The target is LYR motif-containing protein 2 from Panpulmonata, or possibly one domain of it. Its binding site is mostly helical, with an aromatic patch flanked by charged residues and, nearby, a group of aliphatic side chains.

The target sequence is MSYKTLKQFILRSEVLKLYRSFLRLSYKVEDKARRKELQYWIRSDFDSNKNHTEEEVIKMAISRGKLSLRELEQTIMIAK

The starting binder is a 122-residue nanobody: QVQLQESGGGLVQAGGSLRLSCAASGNTSSIVMSGWYRQAPGKEREFVASILKDGEAVYADSVKGRFTISRDNAKNTVYLQMNSLKPEDTAVYYCAVSSDKLFLVGGQNEYWGQGTQVTVSS

Backbone model:
């Protein structure tokens, strides 16, 4: 509790930052129904990250999420 | 190039159940995502549920816990099991499929069914 590490706080901040980046990207989808679907998928991915308690697992999820963000951005650009 | 046929709609009392089916035919081998949307009169179309080829699924908050999406790869068919139906579930339900991992704004890689009416009476 009081000695929860600074590392855990920093990792939580990075997960939230990544979540916000995915949400920001989702608003490039103009169709409201499709945008909501994408947001439900984003929420599903990040809900599993909230349950991660080990530092190494959280780091892997953050690294994986940054890869997924780039892939999603490219998918949206192609659909345009 | 892909044709979709929804079935299973109808009239049901509140608290009842229905199972919608969406049979795909044509060039179905590239389909990686299937889903259901709905539109009530005078409302915008809304997302209901979608499922990836690997079985992962997501649901709109309004239906989570009551609706279950599933797929039968051998029959190229996607199902929507709707339990505990409410009058606000009344809508035309549309099946959609895509060769893209996510349904995105309009695309040459997605196909839509004609819709099936679901009416839930109080």
């Amino acid at each position: 509790m009081s000695y929860k590490t600074l590392k855990q706080f920093i990792l939580r901040s990075e997960v939230l930052k990544l979540y916000r980046s995915f949400l920001r990207l989702s608003y490039k989808v103009e169709d409201k129904a499709r945008r909501k679907e994408l947001q439900y998928w984003i929420r599903s991915d990040f809900d599993s990250n909230k349950n991660h308690t080990e530092e190494e697992v959280i780091k892997m999820a953050i690294s994986r999420g940054k890869l997924s963000l780039r892939e999603l951005e490219q998918t949206i650009m192609i659909a345009k | 190039q892909v044709q979709l046929q929804e079935s299973g709609g109808g009239l049901v009392q509140a608290g009842g159940s229905l199972r919608l089916s969406c049979a795909a035919s044509g060039n179905t081998s590239s389909i990686v995502m299937s889903g259901w949307y709905r539109q009530a009169p005078g409302k915008e179309r809304e997302f209901v549920a979608s499922i990836l080829k690997d079985g992962e699924a997501v649901y709109a908050d309004s239906v989570k816990g009551r609706f279950t999406i599933s797929r039968d790869n051998a029959k190229n068919t996607v199902y929507l099991q709707m339990n505990s139906l409410k009058p606000e579930d009344t809508a035309v339900y549309y099946c959609a499929v895509s060769s893209d991992k996510l349904f995105l704004v309009g695309g040459q890689n997605e196909y839509w069914g004609q819709g099936t009416q679901v009416t839930v009476s109080s």

Numbering runs sequentially along each chain and follows no antibody scheme. Every structure and every effect on binding here comes from computation, and none from experiment.

At the start, the binder's Met33, Leu52, Glu56 and Val58 surround the target's Trp41, while its Phe47, Val58, Ala60 and Asp61 meet Tyr40. Binder Ser50 hydrogen-bonds to the target's Glu37 and Trp41, and Leu102 in CDR3 rests on target Leu72. Each new design is built on the best so far, the incumbent, and compared with it.

Would E56Y+G106W tighten or loosen the grip on the target? Loosen it greatly, by prediction, so the starting design stays. Glu56 in CDR2 lies against the target's Trp41, and Gly106 in CDR3 grazes Arg34 and Ala79. With both replaced by large aromatics, the binder cannot be placed reliably. Crowding is plausible, but we cannot say at which position.

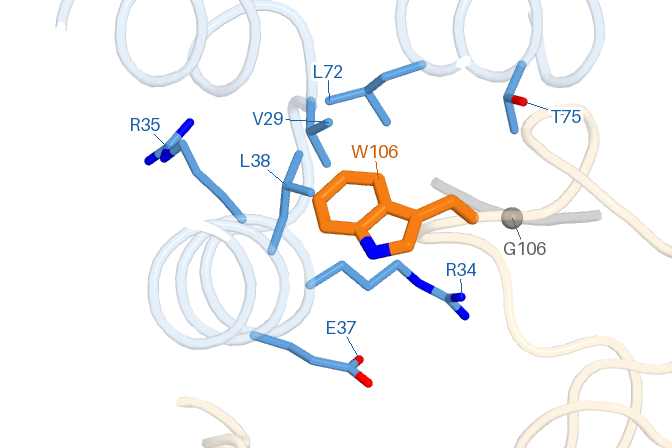
G106W, laid onto the earlier pose near target Arg34, Glu37 and Leu38, with the old side chain gray, the new one orange and target residues blue. Dashes in these pictures mark polar contacts in a single prediction; a bond that most other predictions lack is treated as absent in the text.

Does L52R raise, lower or preserve binding? It raises predicted binding, and this design becomes the incumbent. Leu52 in CDR2 rests on the target's Trp41. Arginine keeps that contact and adds a salt bridge to Asp45. The likely advantage is a long side chain that can lie along the ring and still deliver a positive charge to the acid beyond.

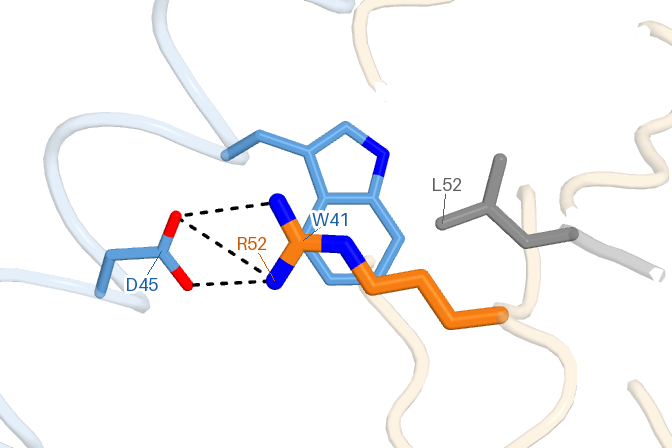
L52R with target Trp41 and Asp45.

Does F103L reduce binding? No, predicted binding holds, and the incumbent stays. Phe103 in CDR3 only brushes the target's Glu37, and leucine finds no lasting contact. In this design the ring apparently has little to lose.

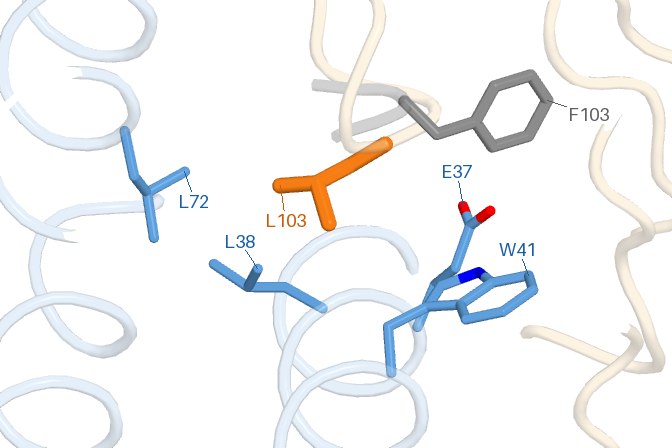
F103L near target Glu37, Leu38, Trp41 and Leu72.

In short, what should we expect of S50H? It is expected to diminish binding, and is dropped. Histidine keeps the hydrogen bond from this CDR2 position to the target's Glu37 but loses the one to Trp41. Binder Leu102 gains contact with Trp41 and Glu71, but Arg52 loses its salt bridge and Glu56 leaves Trp41. The larger ring probably disturbs a close fit.

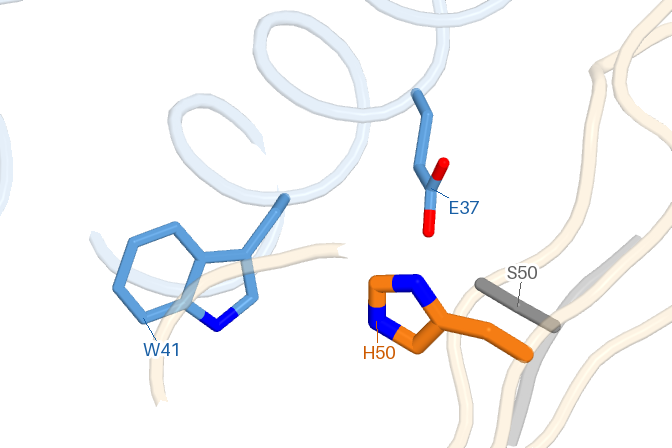
S50H with target Glu37 and Trp41.

Would A57H+L102W bind less well than the incumbent? No, about as well in the prediction, and neither mutation is kept. Position 57 in CDR2 stays at the fringe of the target's Trp41, with histidine also grazing Ser44. Leu102, which now only skims Glu71, becomes a tryptophan lying against Leu38 and Leu72. That looks like a good hydrophobic match, yet the pair brings no net gain.

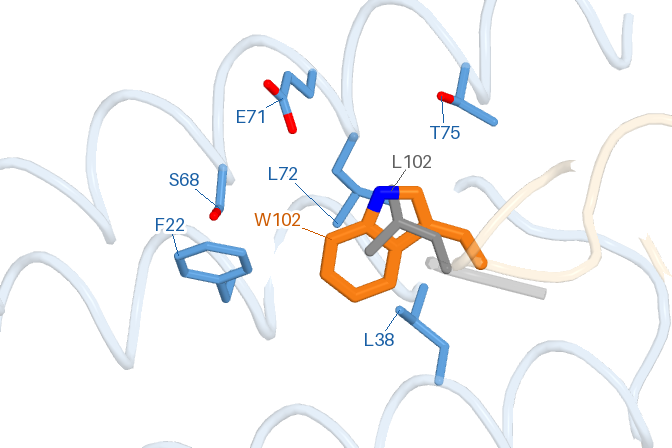
L102W near target Phe22, Leu38 and Leu72.

Tell me, does L102Y+F103P compromise binding? No, predicted binding is intact, though no better, so the incumbent stands. Where the old CDR3 residues made only glancing contacts, tyrosine meets the target's Leu38 and Leu72, and proline meets Glu37 and Leu38. The binder's framework Tyr37 also settles against Glu37. Again, more contact does not by itself make a better design.

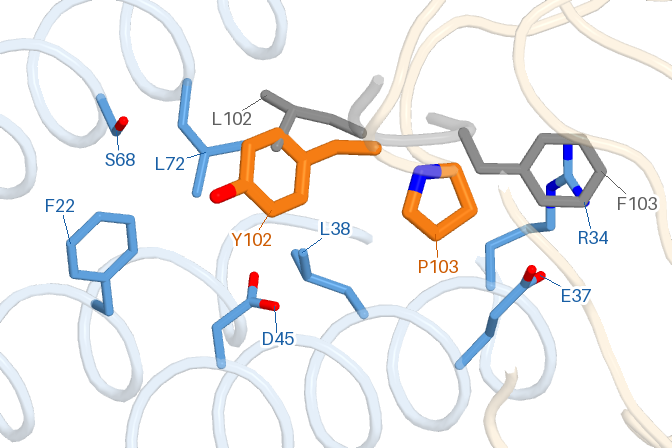
L102Y+F103P near target Glu37, Leu38 and Leu72.

Would V58F+L104I tighten or loosen the grip? The prediction is a far looser grip, and both are discarded. Val58 in CDR2 sits against the target's Tyr40 and Trp41, and Leu104 in CDR3 against Arg34. The variant has no dependable modelled position on the target. Phenylalanine may be too large for the valine's place, although the pair does not isolate it.

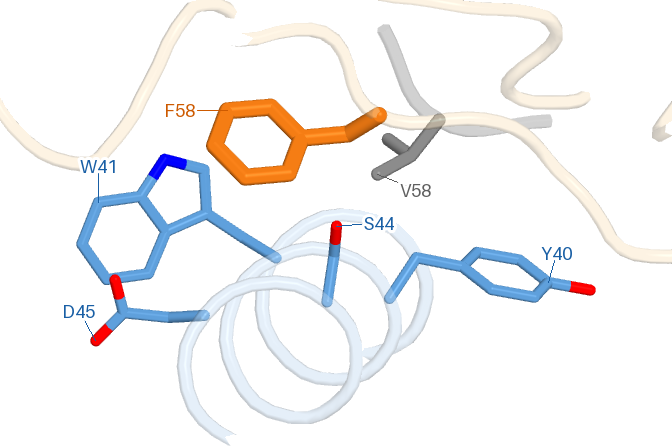
V58F with target Tyr40, Trp41, Ser44 and Asp45.

Does M33L+D100Y raise, lower or preserve binding? It raises predicted binding, and both mutations pass into a new incumbent. Leucine in CDR1 keeps methionine's contact with the target's Trp41. Asp100 in CDR3 had no regular partner, whereas tyrosine lies against Glu71, Leu72 and Thr75. Binder Leu102 also gains Leu38, and Phe103 gains Val29 and Thr75. A ring plausibly suits this partly hydrophobic, partly acidic surface better than an acid does, but the credit belongs to the pair.

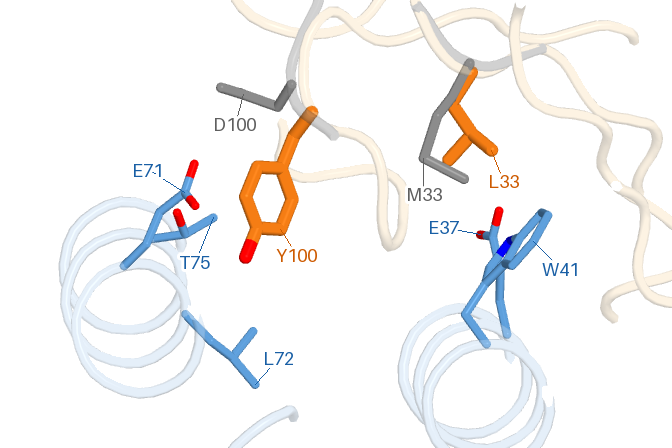
M33L+D100Y with target Trp41, Glu71, Leu72 and Thr75.

Does A57D+Y59R reduce binding? Yes, it is predicted to, and we set it aside. Both CDR2 positions remain peripheral, 57 near the target's Trp41 and 59 near Tyr40. The larger changes appear in CDR3, where Leu104 gains Thr75 but Phe103 loses Val29, Leu38 and Thr75. The new charges may act indirectly, by shifting how the binder sits.

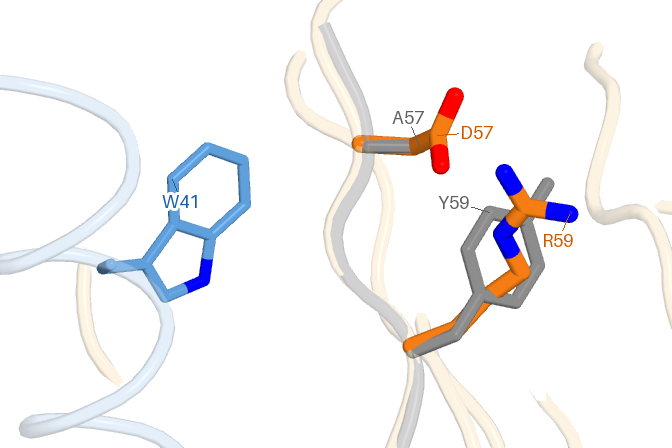
A57D+Y59R near target Trp41.

Briefly, what is the expected effect of A57I+V58I? Diminished binding, so the incumbent remains. Ile57 skims the target's Trp41 as alanine did. Ile58 keeps valine's contacts with Tyr40 and Trp41 and adds Glu37. The contacts do not explain the loss, though the added bulk may fit poorly.

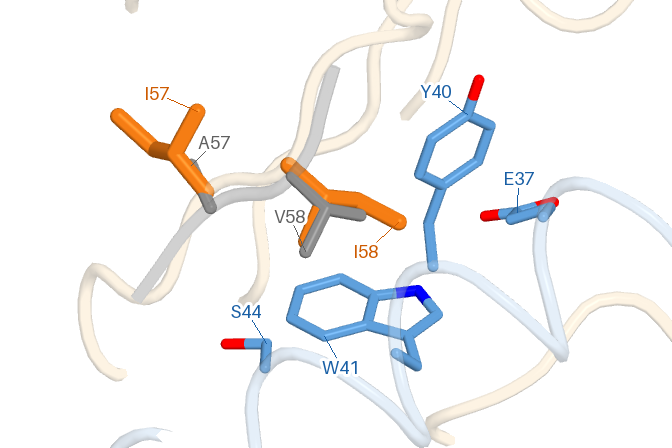
A57I+V58I with target Glu37, Tyr40, Trp41 and Ser44.

Would Y59L+L104Y bind less well than the incumbent? Yes, less well by prediction, and it goes no further. Position 59 grazes the target's Tyr40 before and after. Position 104 trades light contact with Arg34 and Glu37 for equally light contact with Thr75 and Ala79, while binder Phe103 loses Val29. The loop seems to rearrange without finding a firm seat for the new ring.

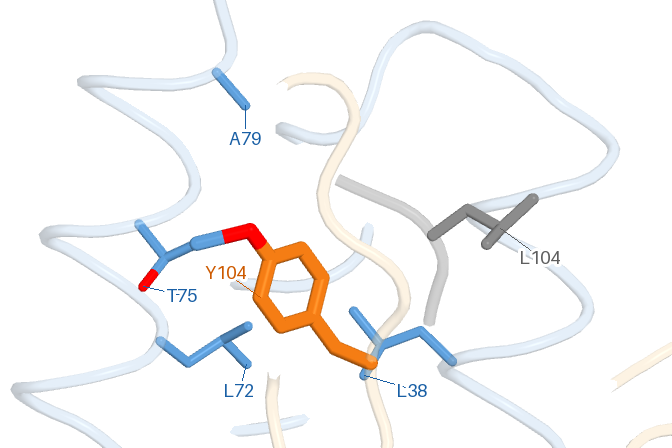
L104Y near target Thr75 and Ala79, with the old binder laid onto the new pose.

Does S50V compromise binding? Yes, severely in the prediction, and serine stays. Valine touches the target's Glu37 and Trp41 but has no hydroxyl to hydrogen-bond with them. Binder Phe103 gains a backbone hydrogen bond to Arg34 but loses Val29, Tyr100 loses Thr75, and Arg52 loses its salt bridge. Histidine kept some hydrogen bonding and cost less, which suggests that this position needs to be both small and polar.

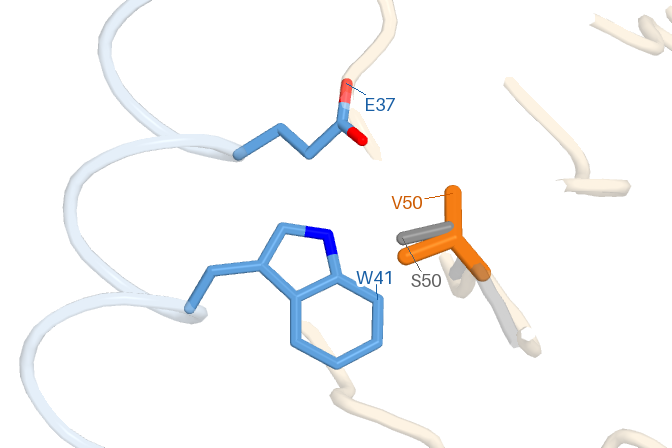
S50V with target Glu37 and Trp41.

Would L33V+V105N tighten or loosen the grip? It is predicted to loosen it sharply, and is not kept. Shortening Leu33 to valine leaves only a faint touch on the target's Trp41 and Glu37. In CDR3, Val105 rests on Thr75, but the polar asparagine merely grazes Thr75 and Ala79, and Phe103 loses Thr75 too. Nonpolar contact thins on both sides of the site, and either loss could matter.

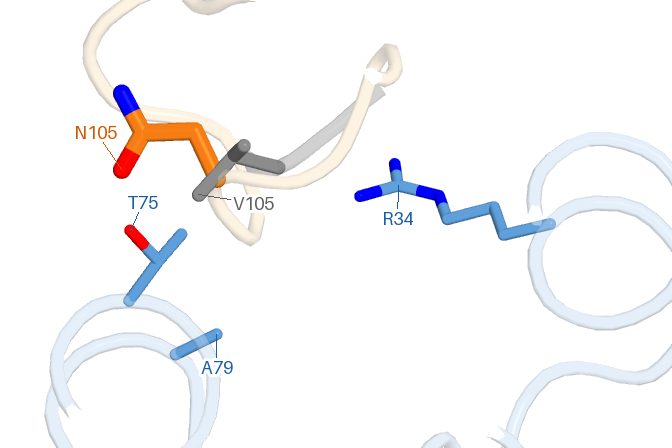
V105N near target Arg34, Thr75 and Ala79.

Does V58L raise, lower or preserve binding? It greatly lowers predicted binding, so valine remains. Leucine meets the same target residues, Tyr40 and Trp41, and the contacts alone give no explanation. Since the designs with phenylalanine or isoleucine here also fell behind, we can infer a space that suits valine's compact shape. Only leucine, however, is tested alone.

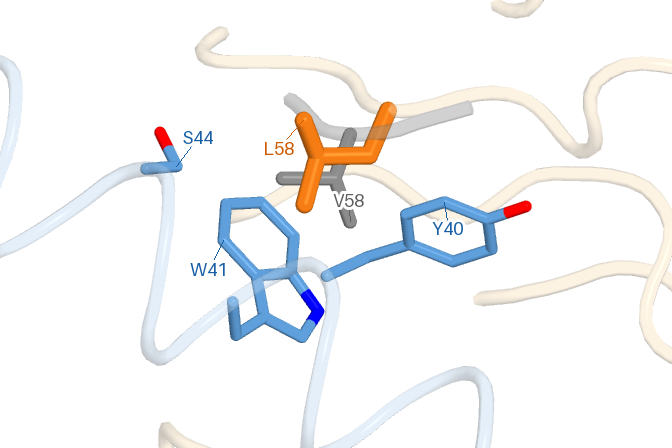
V58L with target Tyr40, Trp41 and Ser44.

Does F103K reduce binding? Yes, predicted binding falls, and the mutation is dropped. In this incumbent, Phe103 lies against the target's Val29, Glu37, Leu38, Leu72 and Thr75. Lysine holds none of them, and a charged tip is probably ill suited to so nonpolar a patch. Recall that leucine was tolerated when the ring made little contact: a residue's worth seems to depend on the design around it.

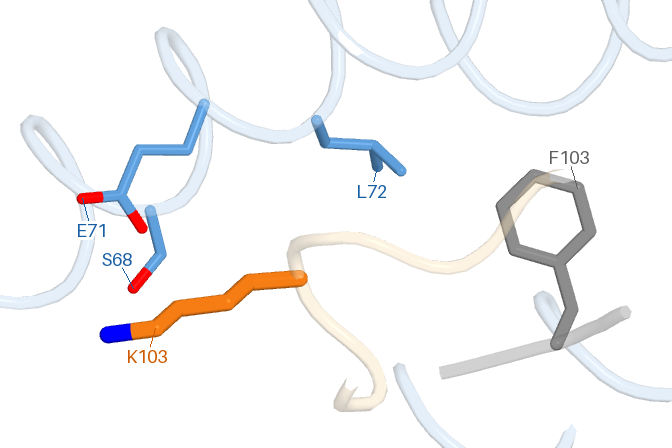
F103K near target Ser68, Glu71 and Leu72, with the old binder laid onto the new pose.

What should I51H do to binding? Diminish it, we predict, leaving the incumbent in place. Either side chain at this CDR2 position scarcely reaches the target's Trp41. Elsewhere, binder Phe103 gains backbone hydrogen bonds to Arg34 and Glu37, and Leu104 gains Val29. But Leu33 loses Trp41, Tyr100 loses Thr75, and Tyr37 loses its hydrogen bond to Glu37. Isoleucine may serve mainly to support the binder's own fold.

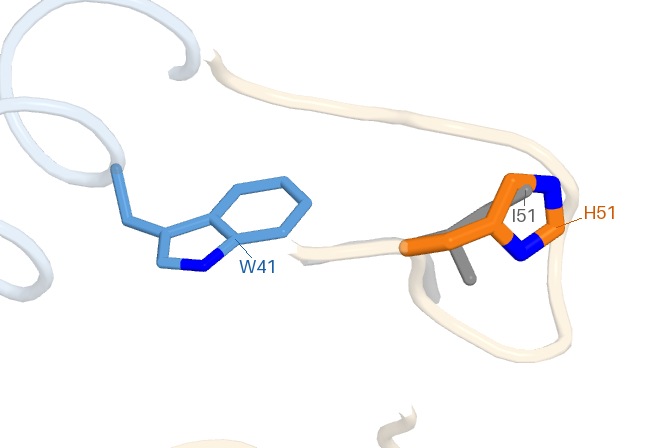
I51H near target Trp41.

Would L104M+G106P bind less well than the incumbent? No, it is predicted to bind better, and it takes over with both mutations. Leu104 only brushed the target's Arg34 and Glu37, whereas Met104 makes backbone hydrogen bonds with them. Pro106 lies against Arg34, which glycine hardly reached, though binder Phe103 gives up Thr75. Proline may stiffen CDR3 in a shape that favors those bonds, but neither mutation is tested alone.

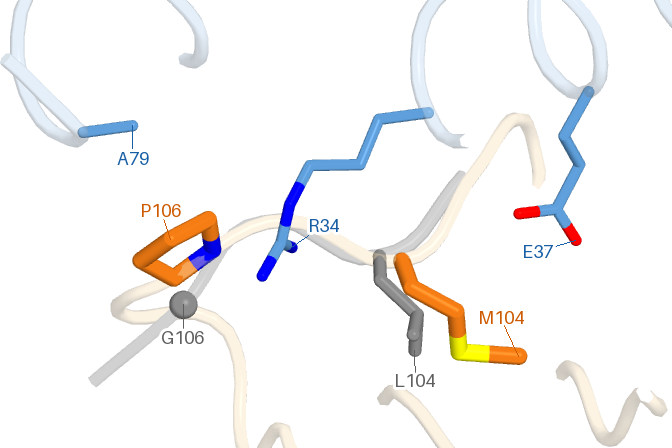
L104M+G106P with target Arg34, Glu37 and Ala79.

Tell me, does F103Y+V105P compromise binding? Yes, heavily by prediction, and neither is adopted. Phe103 now sits against the target's Val29, Arg34, Glu37 and Leu38, and Val105 against Thr75. The variant cannot be positioned with any certainty. A hydroxyl may be hard to accommodate there, or a proline next to Pro106 may bend the loop away.

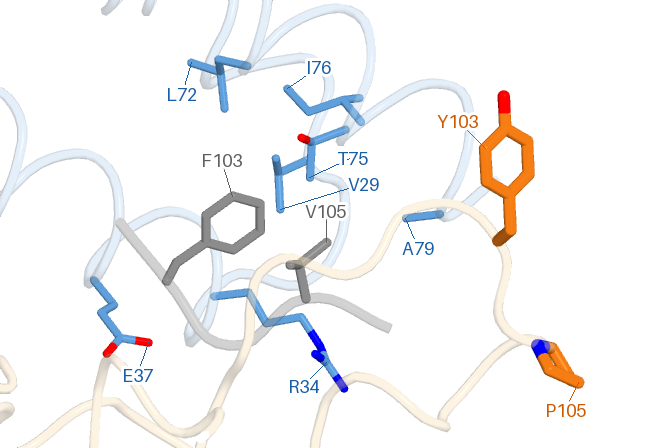
F103Y+V105P, laid onto the earlier pose near target Val29, Arg34, Glu37 and Thr75.

Would Y59R+F103P tighten or loosen the grip? Loosen it markedly, the prediction says, so the incumbent holds. Position 59 still only skims the target's Tyr40. Pro103 keeps Glu37 and Leu38 and adds Trp41, but loses Val29 and Arg34. Binder Leu102, Met104 and Val105 gain Trp41, Thr75 and Ala79 respectively, and framework Arg45 moves away from the like-charged Arg34, yet Tyr100 leaves Leu72 and Thr75. Proline at 103 was tolerated before Tyr100 arrived, so it may upset the newer loop arrangement, though Y59R could share the blame.

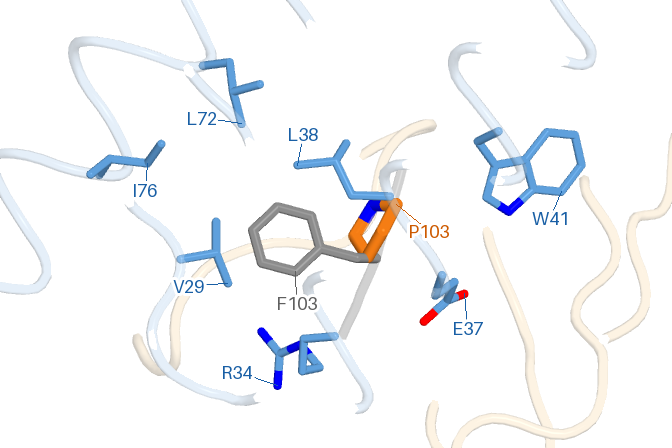
F103P near target Val29, Arg34, Glu37, Leu38 and Trp41.

The best design overall carries M33L+L52R+D100Y+L104M+G106P. It is predicted to bind far better than the start, with a confidently modelled interface.

Its sequence is QVQLQESGGGLVQAGGSLRLSCAASGNTSSIVLSGWYRQAPGKEREFVASIRKDGEAVYADSVKGRFTISRDNAKNTVYLQMNSLKPEDTAVYYCAVSSYKLFMVPGQNEYWGQGTQVTVSS

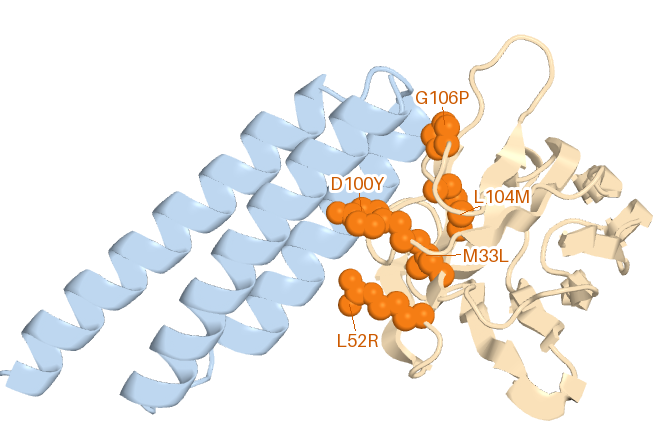
The final complex, with the target pale blue, the binder pale orange and side chains that differ from the start as orange spheres.

So what does this target want from a binder? Around its Tyr40 and Trp41, the predictions favor a close fit: a nonpolar side chain with leucine's reach at binder position 33, a compact valine at 58, and a small serine at 50 that hydrogen-bonds to Glu37 and Trp41. They favor arginine at 52, covering Trp41 and pairing with Asp45. The binder's framework stays involved, with Tyr37 and Phe47 at Glu37, Ala60 and Asp61 at Tyr40, and Arg45 paired with Asp31.

In CDR3, the predictions favor tyrosine at 100 against the target's Leu72 and Thr75, phenylalanine at 103 against Val29 and Leu38, and valine at 105 against Thr75. Met104 and Pro106 are favored as a pair beside Arg34, which also forms a salt bridge with binder Glu110.

They disfavor a larger residue at 58, a bulky or nonpolar one at 50, histidine at 51 and lysine at 103. No design that changes the peripheral positions 57 or 59 comes out ahead, and neither does one with an aromatic at 102. Above all, the predictions favor new contacts that leave the existing hydrogen bonds, salt bridges and close fit around Trp41 in place.